The target is a DNA-binding helix-turn-helix protein from Clostridium.

Target sequence: MEILTLGEKIKRRRKELDMTLKDLAADRITPGQISLVESGRSNPSMDLLEYLAGALKTSTEYLMESEETQAEKICMYYEQMAEAYILTEDYITAEKYIENAMFYAEKYNLEYRKAKNLHLRATIHKRKR

Starting nanobody, numbered sequentially along its chain: QVQLVESGGGLVQAGGSLRLSCAASGYTFSIGAMGWFRQAPGKEREGVAAMKLGNDKRLYADSVKGRFTISRDKGKNTVYLQMDSLKPEDTATYYCAAIVIVSPDDPYLQWGQGTQVTVSS

This is the structural model for those sequences.
Amino acid sequence: MEILTLGEKIKRRRKELDMTLKDLAADRITPGQISLVESGRSNPSMDLLEYLAGALKTSTEYLMESEETQAEKICMYYEQMAEAYILTEDYITAEKYIENAMFYAEKYNLEYRKAKNLHLRATIHKRKR
Amino acid sequence: QVQLVESGGGLVQAGGSLRLSCAASGYTFSIGAMGWFRQAPGKEREGVAAMKLGNDKRLYADSVKGRFTISRDKGKNTVYLQMDSLKPEDTATYYCAAIVIVSPDDPYLQWGQGTQVTVSS
Repeated sequence: MEILTLGEKIKRRRKELDMTLKDLAADRITPGQISLVESGRSNPSMDLLEYLAGALKTSTEYLMESEETQAEKICMYYEQMAEAYILTEDYITAEKYIENAMFYAEKYNLEYRKAKNLHLRATIHKRKR
Repeated sequence: QVQLVESGGGLVQAGGSLRLSCAASGYTFSIGAMGWFRQAPGKEREGVAAMKLGNDKRLYADSVKGRFTISRDKGKNTVYLQMDSLKPEDTATYYCAAIVIVSPDDPYLQWGQGTQVTVSS
């Protein structure tokens, strides 16, 4: 799982569609300006974002999704894995996934995710008794 | 690609029974696990029962022990959840889930679409 900046999402999607910078820029903007947006050196206006979402066959919601929201989704995935391994009494593997979730929760200051993962750790200790 | 399809949900009176089925396709499970989670409206999803596929060990949440039984049919790649002595608090969407192990370093969790179980008083 990867957390991508706005520019990285644009570049990755452009390449998935086999588009050059010129193809994406079209008559709307220059290839140089697309390059600056992709590298994070220029922040696109909302109008430009709407154009890019359309051209890249995606949504402005996806392009604008924050790193924090992406991290929360990654945390929730690792938490689901931990819950599955707790249910099967594989506590070593469950703790590994809790550590992975906690890494992102701490890095992005996700207070609810931290609390959830501390609860999962407590559940493991209770079940081991 | 692994697909999980649940069936057997429905409406039942308290004290009644239902049997859920989860058919797996796209992968033959020889290791990993299959099991059931449930989510009631307004609540977080919780584990219900699981079976380890390597040794057929069966595991249950405390709230369902003695009432629910997980089993499988190895020939059909299907896991069952027999639910007896159902209570209104068992009302939830029940999801089949599998821990799929393609390689030891790359397990992933696959979900079914869910089947509704409603227990009326």

All structures and binding effects described here are computed, and none has been measured.

## Trial 1: Tyr108Arg and Leu109Ser

With Tyr108Arg and Leu109Ser in CDR3, the nanobody is predicted to bind far worse than the starting design. Binder Leu109 originally rests against target Gln80, Met81 and Ala84, whereas Tyr108 only grazes target Tyr77 and Met81. The variant cannot be placed reliably on the target. Losing leucine's nonpolar bulk is a plausible cause, although the new arginine may contribute.

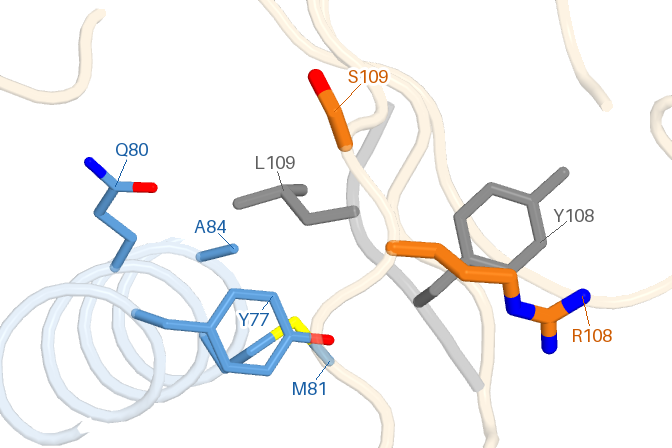
Tyr108Arg and Leu109Ser are overlaid on the earlier pose, with old side chains gray, new ones orange, and target Tyr77, Gln80, Met81 and Ala84 blue. These views use one predicted model apiece and draw its polar contacts as dashes; the text follows the consensus of the predictions, so the two can differ.

## Trial 2: Lys52Gln and Ile99Val

The pair Lys52Gln and Ile99Val scores far below the starting design, which remains the current lead. In CDR2, Lys52 lies against target Thr88 and hydrogen-bonds to its backbone; in CDR3, Ile99 covers target Ala84 and Tyr85. Both replacements shorten a contacting side chain, and either could explain why no dependable binding arrangement emerges.

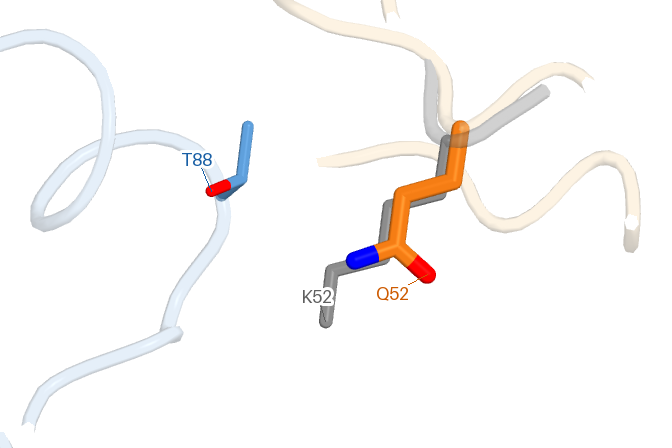
Lys52Gln is superimposed on the earlier pose beside target Thr88.

## Trial 3: Ile99Gln

Ile99Gln alone is computed to be strongly unfavorable. A branched hydrocarbon gives way to a flexible, polar amide, and the binder's position becomes uncertain. The patch formed by target Ala84 and Tyr85 probably needs a close-fitting nonpolar partner, since burying an amide is costly unless hydrogen bonds compensate for the water it sheds.

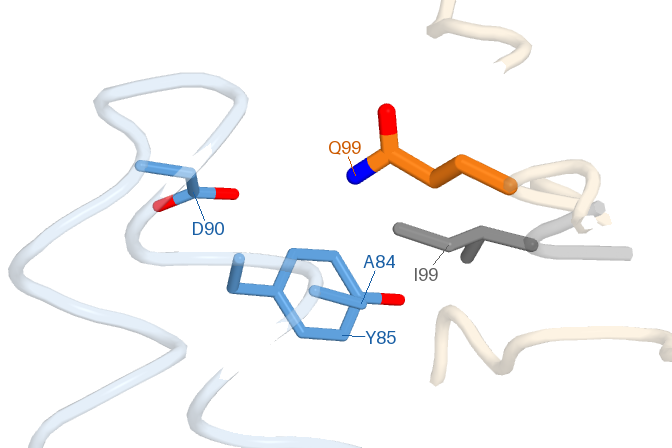
Ile99Gln is shown with target Ala84, Tyr85 and Asp90.

## Trial 4: Pro107Glu

The CDR3 replacement Pro107Glu is predicted to boost binding. Proline only skims target Met81, Tyr85 and Tyr97. Glutamate settles against Met81 and Tyr85, hydrogen-bonds to Tyr85 and Tyr97, and adds a backbone hydrogen bond to target Tyr77. Its two parts appear well matched to this site: the methylenes offer nonpolar contact, and the carboxylate can accept bonds from tyrosine hydroxyls. This variant becomes the current lead.

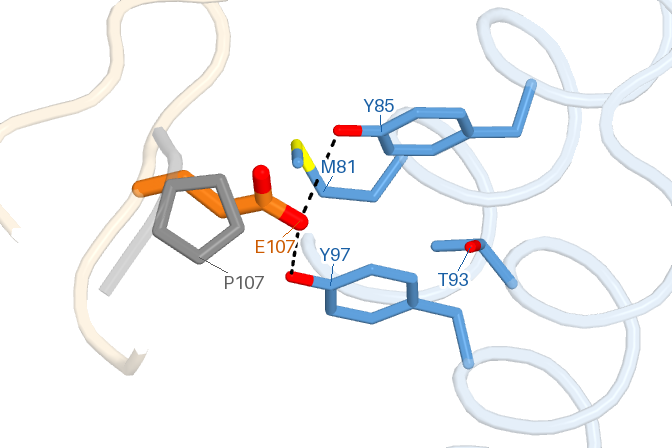
Pro107Glu appears among target Met81, Tyr85, Thr93 and Tyr97.

## Trial 5: Ile99Val and Tyr108Phe

Combining Ile99Val with Tyr108Phe gives a design far inferior by the score. Valine scarcely reaches target Ala84 and Tyr85, where isoleucine sits snugly, and binder Lys57 loses its salt bridge to target Glu89. Phenylalanine, like the tyrosine before it, only brushes target Tyr77 and Met81. The contacts point toward position 99, but this pair does not separate the two effects.

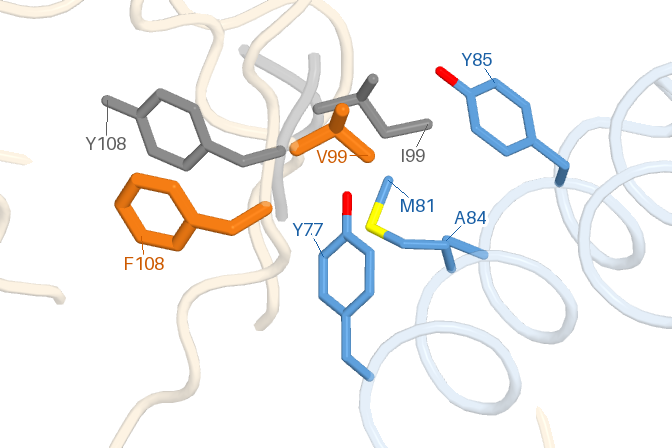
Ile99Val and Tyr108Phe are drawn with target Tyr77, Met81, Ala84 and Tyr85.

## Trial 6: Glu107Ser

Glu107Ser scores below the current lead. Serine keeps the hydrogen bond to target Tyr85 but gives up those to Tyr97 and Tyr77, along with the packing against Met81 and Tyr85. Binder Trp111 also loses a hydrogen bond to target Gln80. A polar group alone seems insufficient here without glutamate's reach.

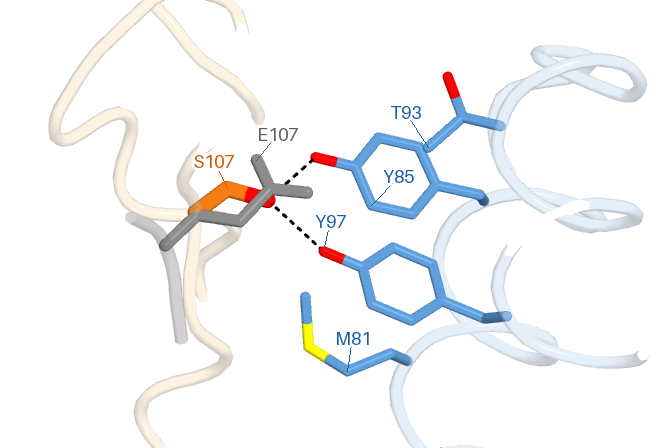
Glu107Ser is shown near target Met81, Tyr85, Thr93 and Tyr97.

## Trial 7: Ala33Ser

In CDR1, Ala33Ser leaves predicted binding essentially unchanged. Both small side chains make only glancing contact with target Thr88, so the added hydroxyl apparently finds little to do. Elsewhere, binder Ile99 gains contact with target Met81 while binder Leu109 loses contact with target Ala84. The current lead keeps its alanine.

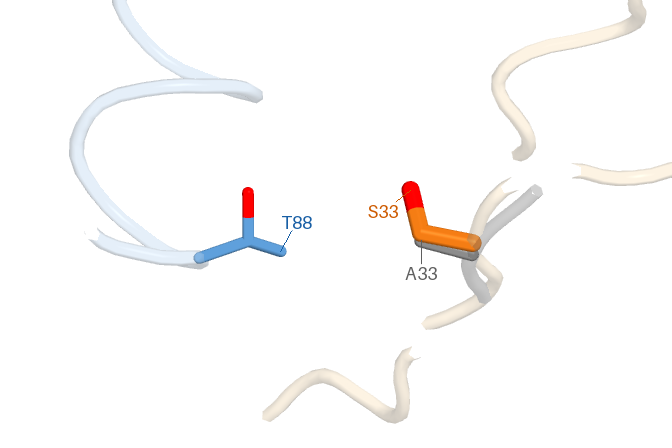
Ala33Ser is drawn beside target Thr88.

## Trial 8: Ile99Val

On its own, Ile99Val is predicted to diminish binding sharply. The current lead holds Ile99 against target Ala84 and Tyr85, but the valine variant has no trustworthy placement. Removing a single methylene is thus enough for a large loss, which could account for trials 2 and 5. Side-chain size and shape appear to matter here as well as nonpolar character.

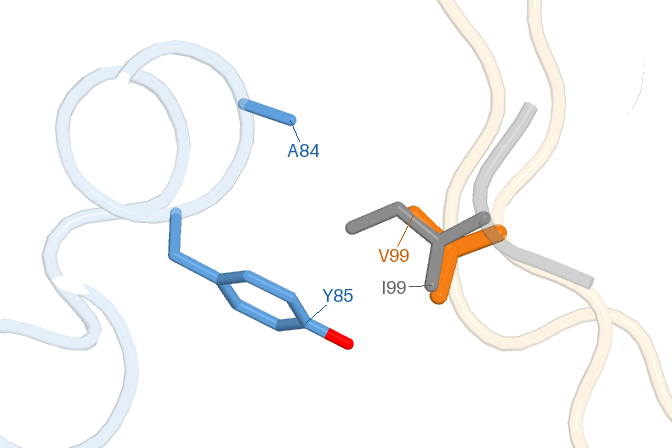
Ile99Val appears with target Ala84 and Tyr85.

## Trial 9: Ala33Tyr

Ala33Tyr is computed to be highly unfavorable. The ring lies against target Tyr85 and Thr88, a larger footprint than alanine's. However, binder Lys52 loses both its packing and its hydrogen bond at Thr88, and binder Phe37 leaves target Leu87. Framework Glu44 gains contact with target Tyr112 and a salt bridge to Arg113, but nears the like-charged Glu79. The bulky ring seems to win its contacts by shifting the rest of the interface.

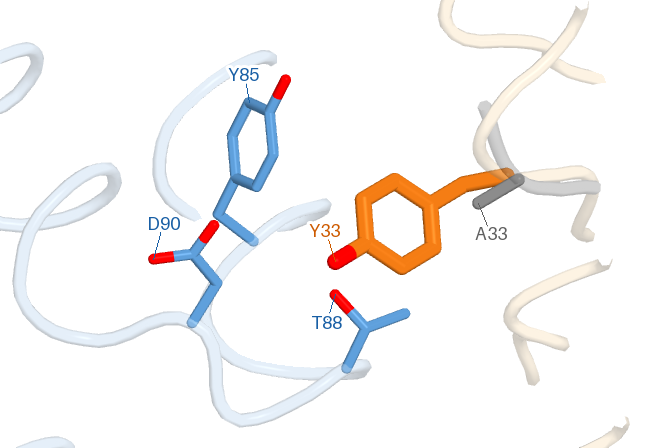
Ala33Tyr is shown with target Tyr85, Thr88 and Asp90.

## Trial 10: Ala33Tyr and Asn55Lys

Ala33Tyr together with Asn55Lys scores far below the current lead. Position 55, in CDR2, makes no lasting contact with the target as either residue. Binder Tyr33 again meets target Tyr85 and Thr88, with the same changes at binder Phe37, Glu44 and Lys52. The added lysine apparently does nothing to relieve that disturbance.

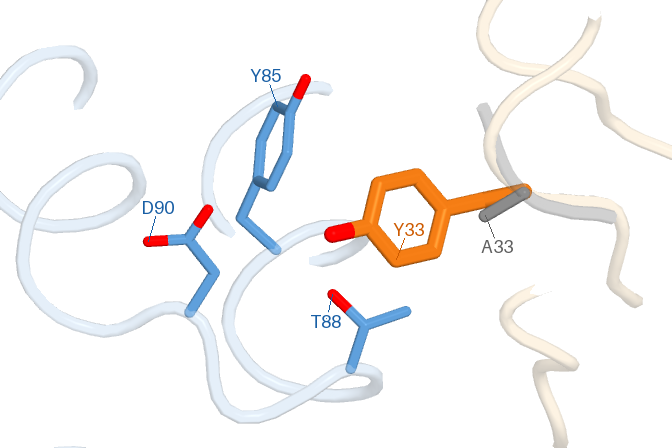
Ala33Tyr in the double variant is drawn near target Tyr85, Thr88 and Asp90.

## Trial 11: Ala33Tyr and Ala50Gly

With Ala33Tyr and Ala50Gly, the nanobody is predicted to bind better. In CDR2, Ala50 presses on target Leu87, which glycine hardly reaches. Binder Tyr33 now rests on target Ala84 and Thr88, rather than on Tyr85 and Thr88 as in trial 9. Because tyrosine alone is strongly unfavorable, removing the methyl at position 50 probably makes room for the ring to sit differently.

Binder Phe37 exchanges target Leu87 for Gln80, and binder Lys52 loses its hydrogen bond to the Thr88 backbone. Framework Glu44 switches its salt bridge from target Lys116 to Arg113 and approaches Glu79. Both replacements join Glu107 in the current lead.

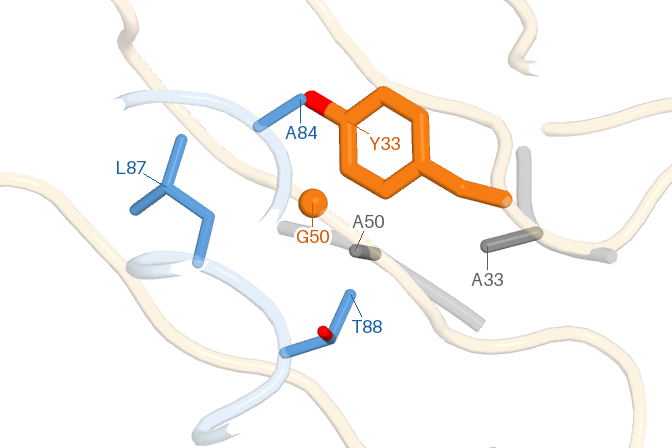
Ala33Tyr and Ala50Gly are shown with target Ala84, Leu87 and Thr88.

## Trial 12: Gly50Ala and Glu107Ser

Gly50Ala and Glu107Ser together are predicted to diminish binding greatly. The restored methyl meets target Leu87, while binder Tyr33, Phe37 and Lys52 lose their packing on target Ala84, Gln80 and Thr88, respectively. Of glutamate's contacts, serine retains only the hydrogen bond to target Tyr85. Gains at binder Glu44 and Leu59 do not compensate. Renewed crowding of Tyr33 probably adds to the cost of serine seen in trial 6.

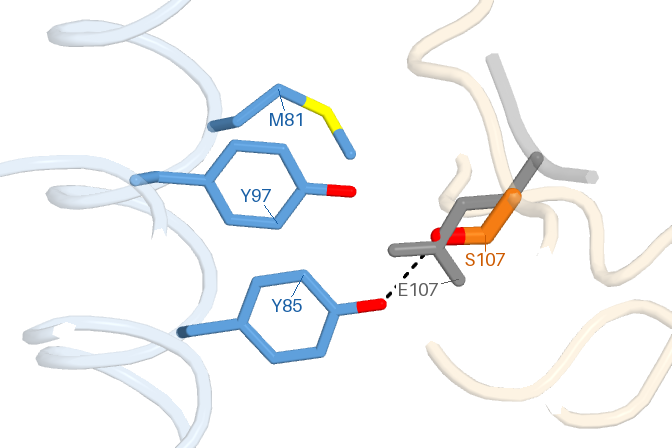
Glu107Ser appears beside target Met81, Tyr85 and Tyr97.

## Trial 13: Tyr33Phe and Ile99Pro

The variant carrying Tyr33Phe and Ile99Pro is much inferior by the score. Binder Ile99 spans target Met81, Ala84 and Tyr85, of which proline keeps only Tyr85. Phenylalanine stays on target Thr88 but trades Ala84 for Leu87, so neither replaced residue now covers Ala84. Proline may also constrain the CDR3 backbone, though its effect cannot be separated from that of the missing tyrosine hydroxyl.

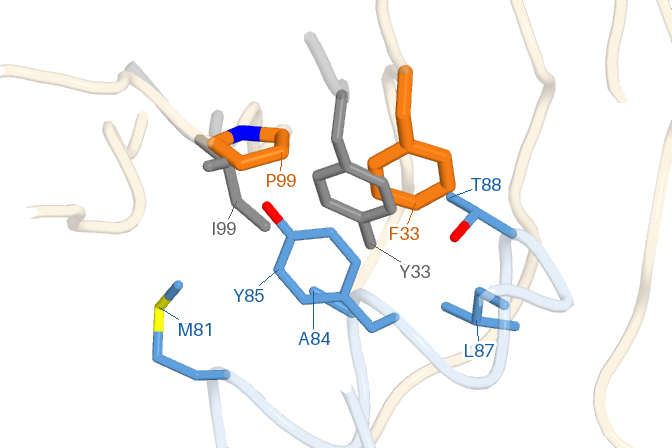
Tyr33Phe and Ile99Pro are drawn with target Met81, Ala84, Tyr85, Leu87 and Thr88.

## Trial 14: Lys57Tyr and Ile99Tyr

Introducing Lys57Tyr and Ile99Tyr is computed to be severely unfavorable, and no convincing complex results. In CDR2, a neutral tyrosine cannot reproduce the salt bridge from Lys57 to target Glu89. At position 99, the ring may be too large for the space isoleucine fills against target Met81, Ala84 and Tyr85. Either change could be responsible.

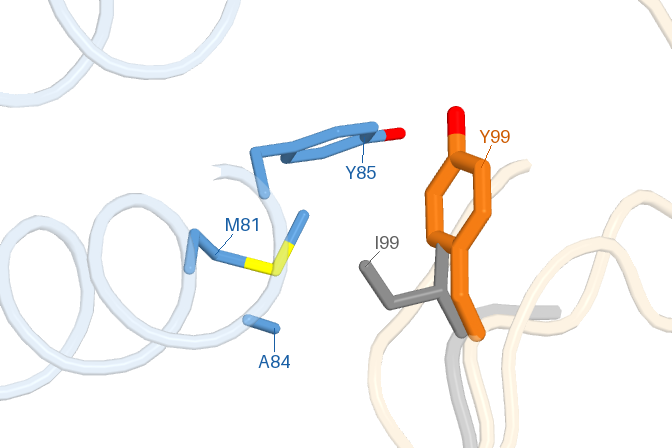
Ile99Tyr is overlaid on the earlier pose near target Met81, Ala84 and Tyr85.

## Trial 15: Lys57Arg and Val100Ile

Lys57Arg with Val100Ile scores above the current lead. Arginine preserves the salt bridge to target Glu89, though not lysine's packing against it, and binder Tyr33 extends its contact to target Leu87. Neither valine nor isoleucine at CDR3 position 100 engages the target consistently. The guanidinium group may pair better with the carboxylate, or isoleucine may support the loop, but the contacts do not settle the cause. Both replacements are carried forward.

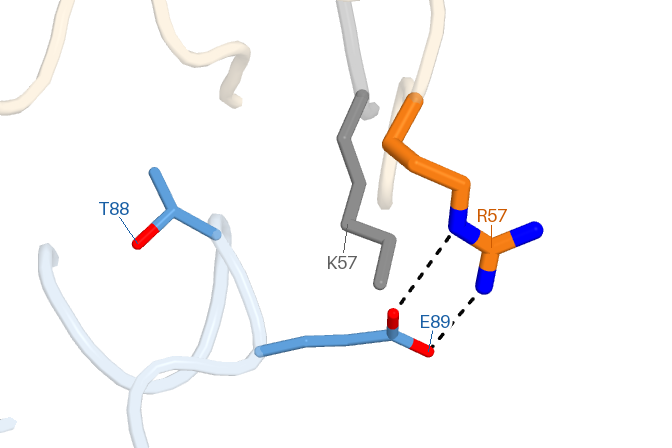
Lys57Arg is shown beside target Thr88 and Glu89.

## Trial 16: Tyr33Asp and Arg57Gly

After Tyr33Asp and Arg57Gly, the design is predicted to bind much worse. Aspartate touches and hydrogen-bonds to target Thr88 but lacks the ring's contacts with Ala84 and Leu87. Glycine forfeits the salt bridge to target Glu89, and binder Gly47 loses a backbone hydrogen bond to target Glu83. The new polar contact seems a poor exchange for nonpolar coverage and charge pairing.

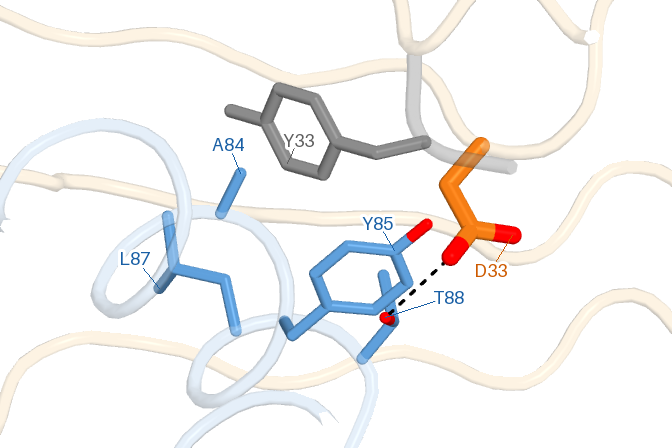
Tyr33Asp appears with target Ala84, Tyr85, Leu87 and Thr88.

## Trial 17: Met51Tyr and Leu59Gln

The CDR2 replacements Met51Tyr and Leu59Gln score about level with the current lead. Binder position 51 remains marginal to the interface. Glutamine keeps leucine's contacts with target Leu87 and Glu89, adding a backbone-to-backbone hydrogen bond with the former and a hydrogen bond to the latter. Binder Asp62 also gains a salt bridge to target Arg127. However, binder Tyr33 and Ile99 lose their packing on target Leu87 and Ala84, respectively, which may cancel the polar gains. Neither replacement is kept.

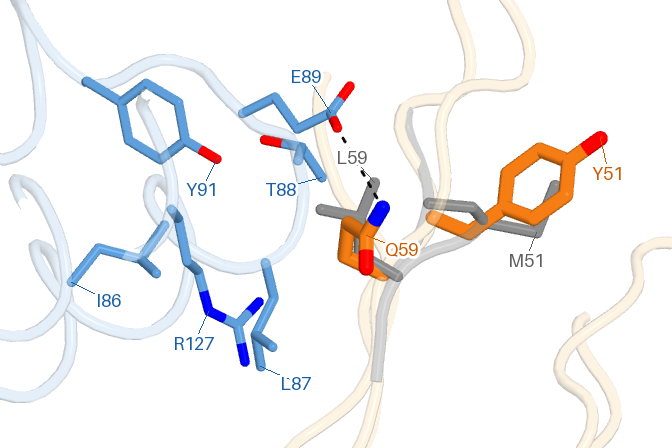
Met51Tyr and Leu59Gln are drawn with target Ile86, Leu87, Thr88, Glu89, Tyr91 and Arg127.

## The final design and the target's preferences

The best design is that of trial 15, which carries Ala33Tyr, Ala50Gly, Lys57Arg, Val100Ile and Pro107Glu. It is predicted to bind far better than the starting nanobody, and its interface is modelled with confidence.

Final sequence: QVQLVESGGGLVQAGGSLRLSCAASGYTFSIGYMGWFRQAPGKEREGVAGMKLGNDRRLYADSVKGRFTISRDKGKNTVYLQMDSLKPEDTATYYCAAIIIVSPDDEYLQWGQGTQVTVSS

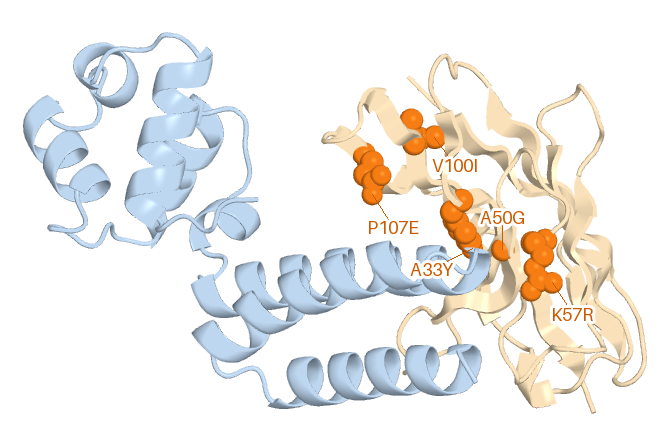
The whole final complex shows the target in pale blue and the binder in pale orange, with side chains that differ from the start as orange spheres.

The predictions favor close nonpolar coverage of the target's helical surface from Tyr77 to Thr88. On the binder, this means isoleucine at position 99 against target Met81, Ala84 and Tyr85, supported by binder Phe37, Leu109 and Trp111. Tyrosine at position 33 extends the coverage over target Ala84, Leu87 and Thr88, but is favored only alongside glycine at position 50.

Around this core, the predictions favor long polar side chains: glutamate at binder position 107 to reach target Tyr85 and Tyr97, and a positive residue at 57 to pair with target Glu89. Arginine fills that role in the best design, although it is tested only together with Ile100.

The changes to avoid, by the same predictions, are altering the size or polarity of binder Ile99, shortening Glu107 to serine, and placing tyrosine at 33 while Ala50 remains. Evidence from paired replacements also argues against giving up Leu109 or the charge at 57. Extra hydrogen bonds bring no computed advantage in the variants that lose nonpolar packing along the way.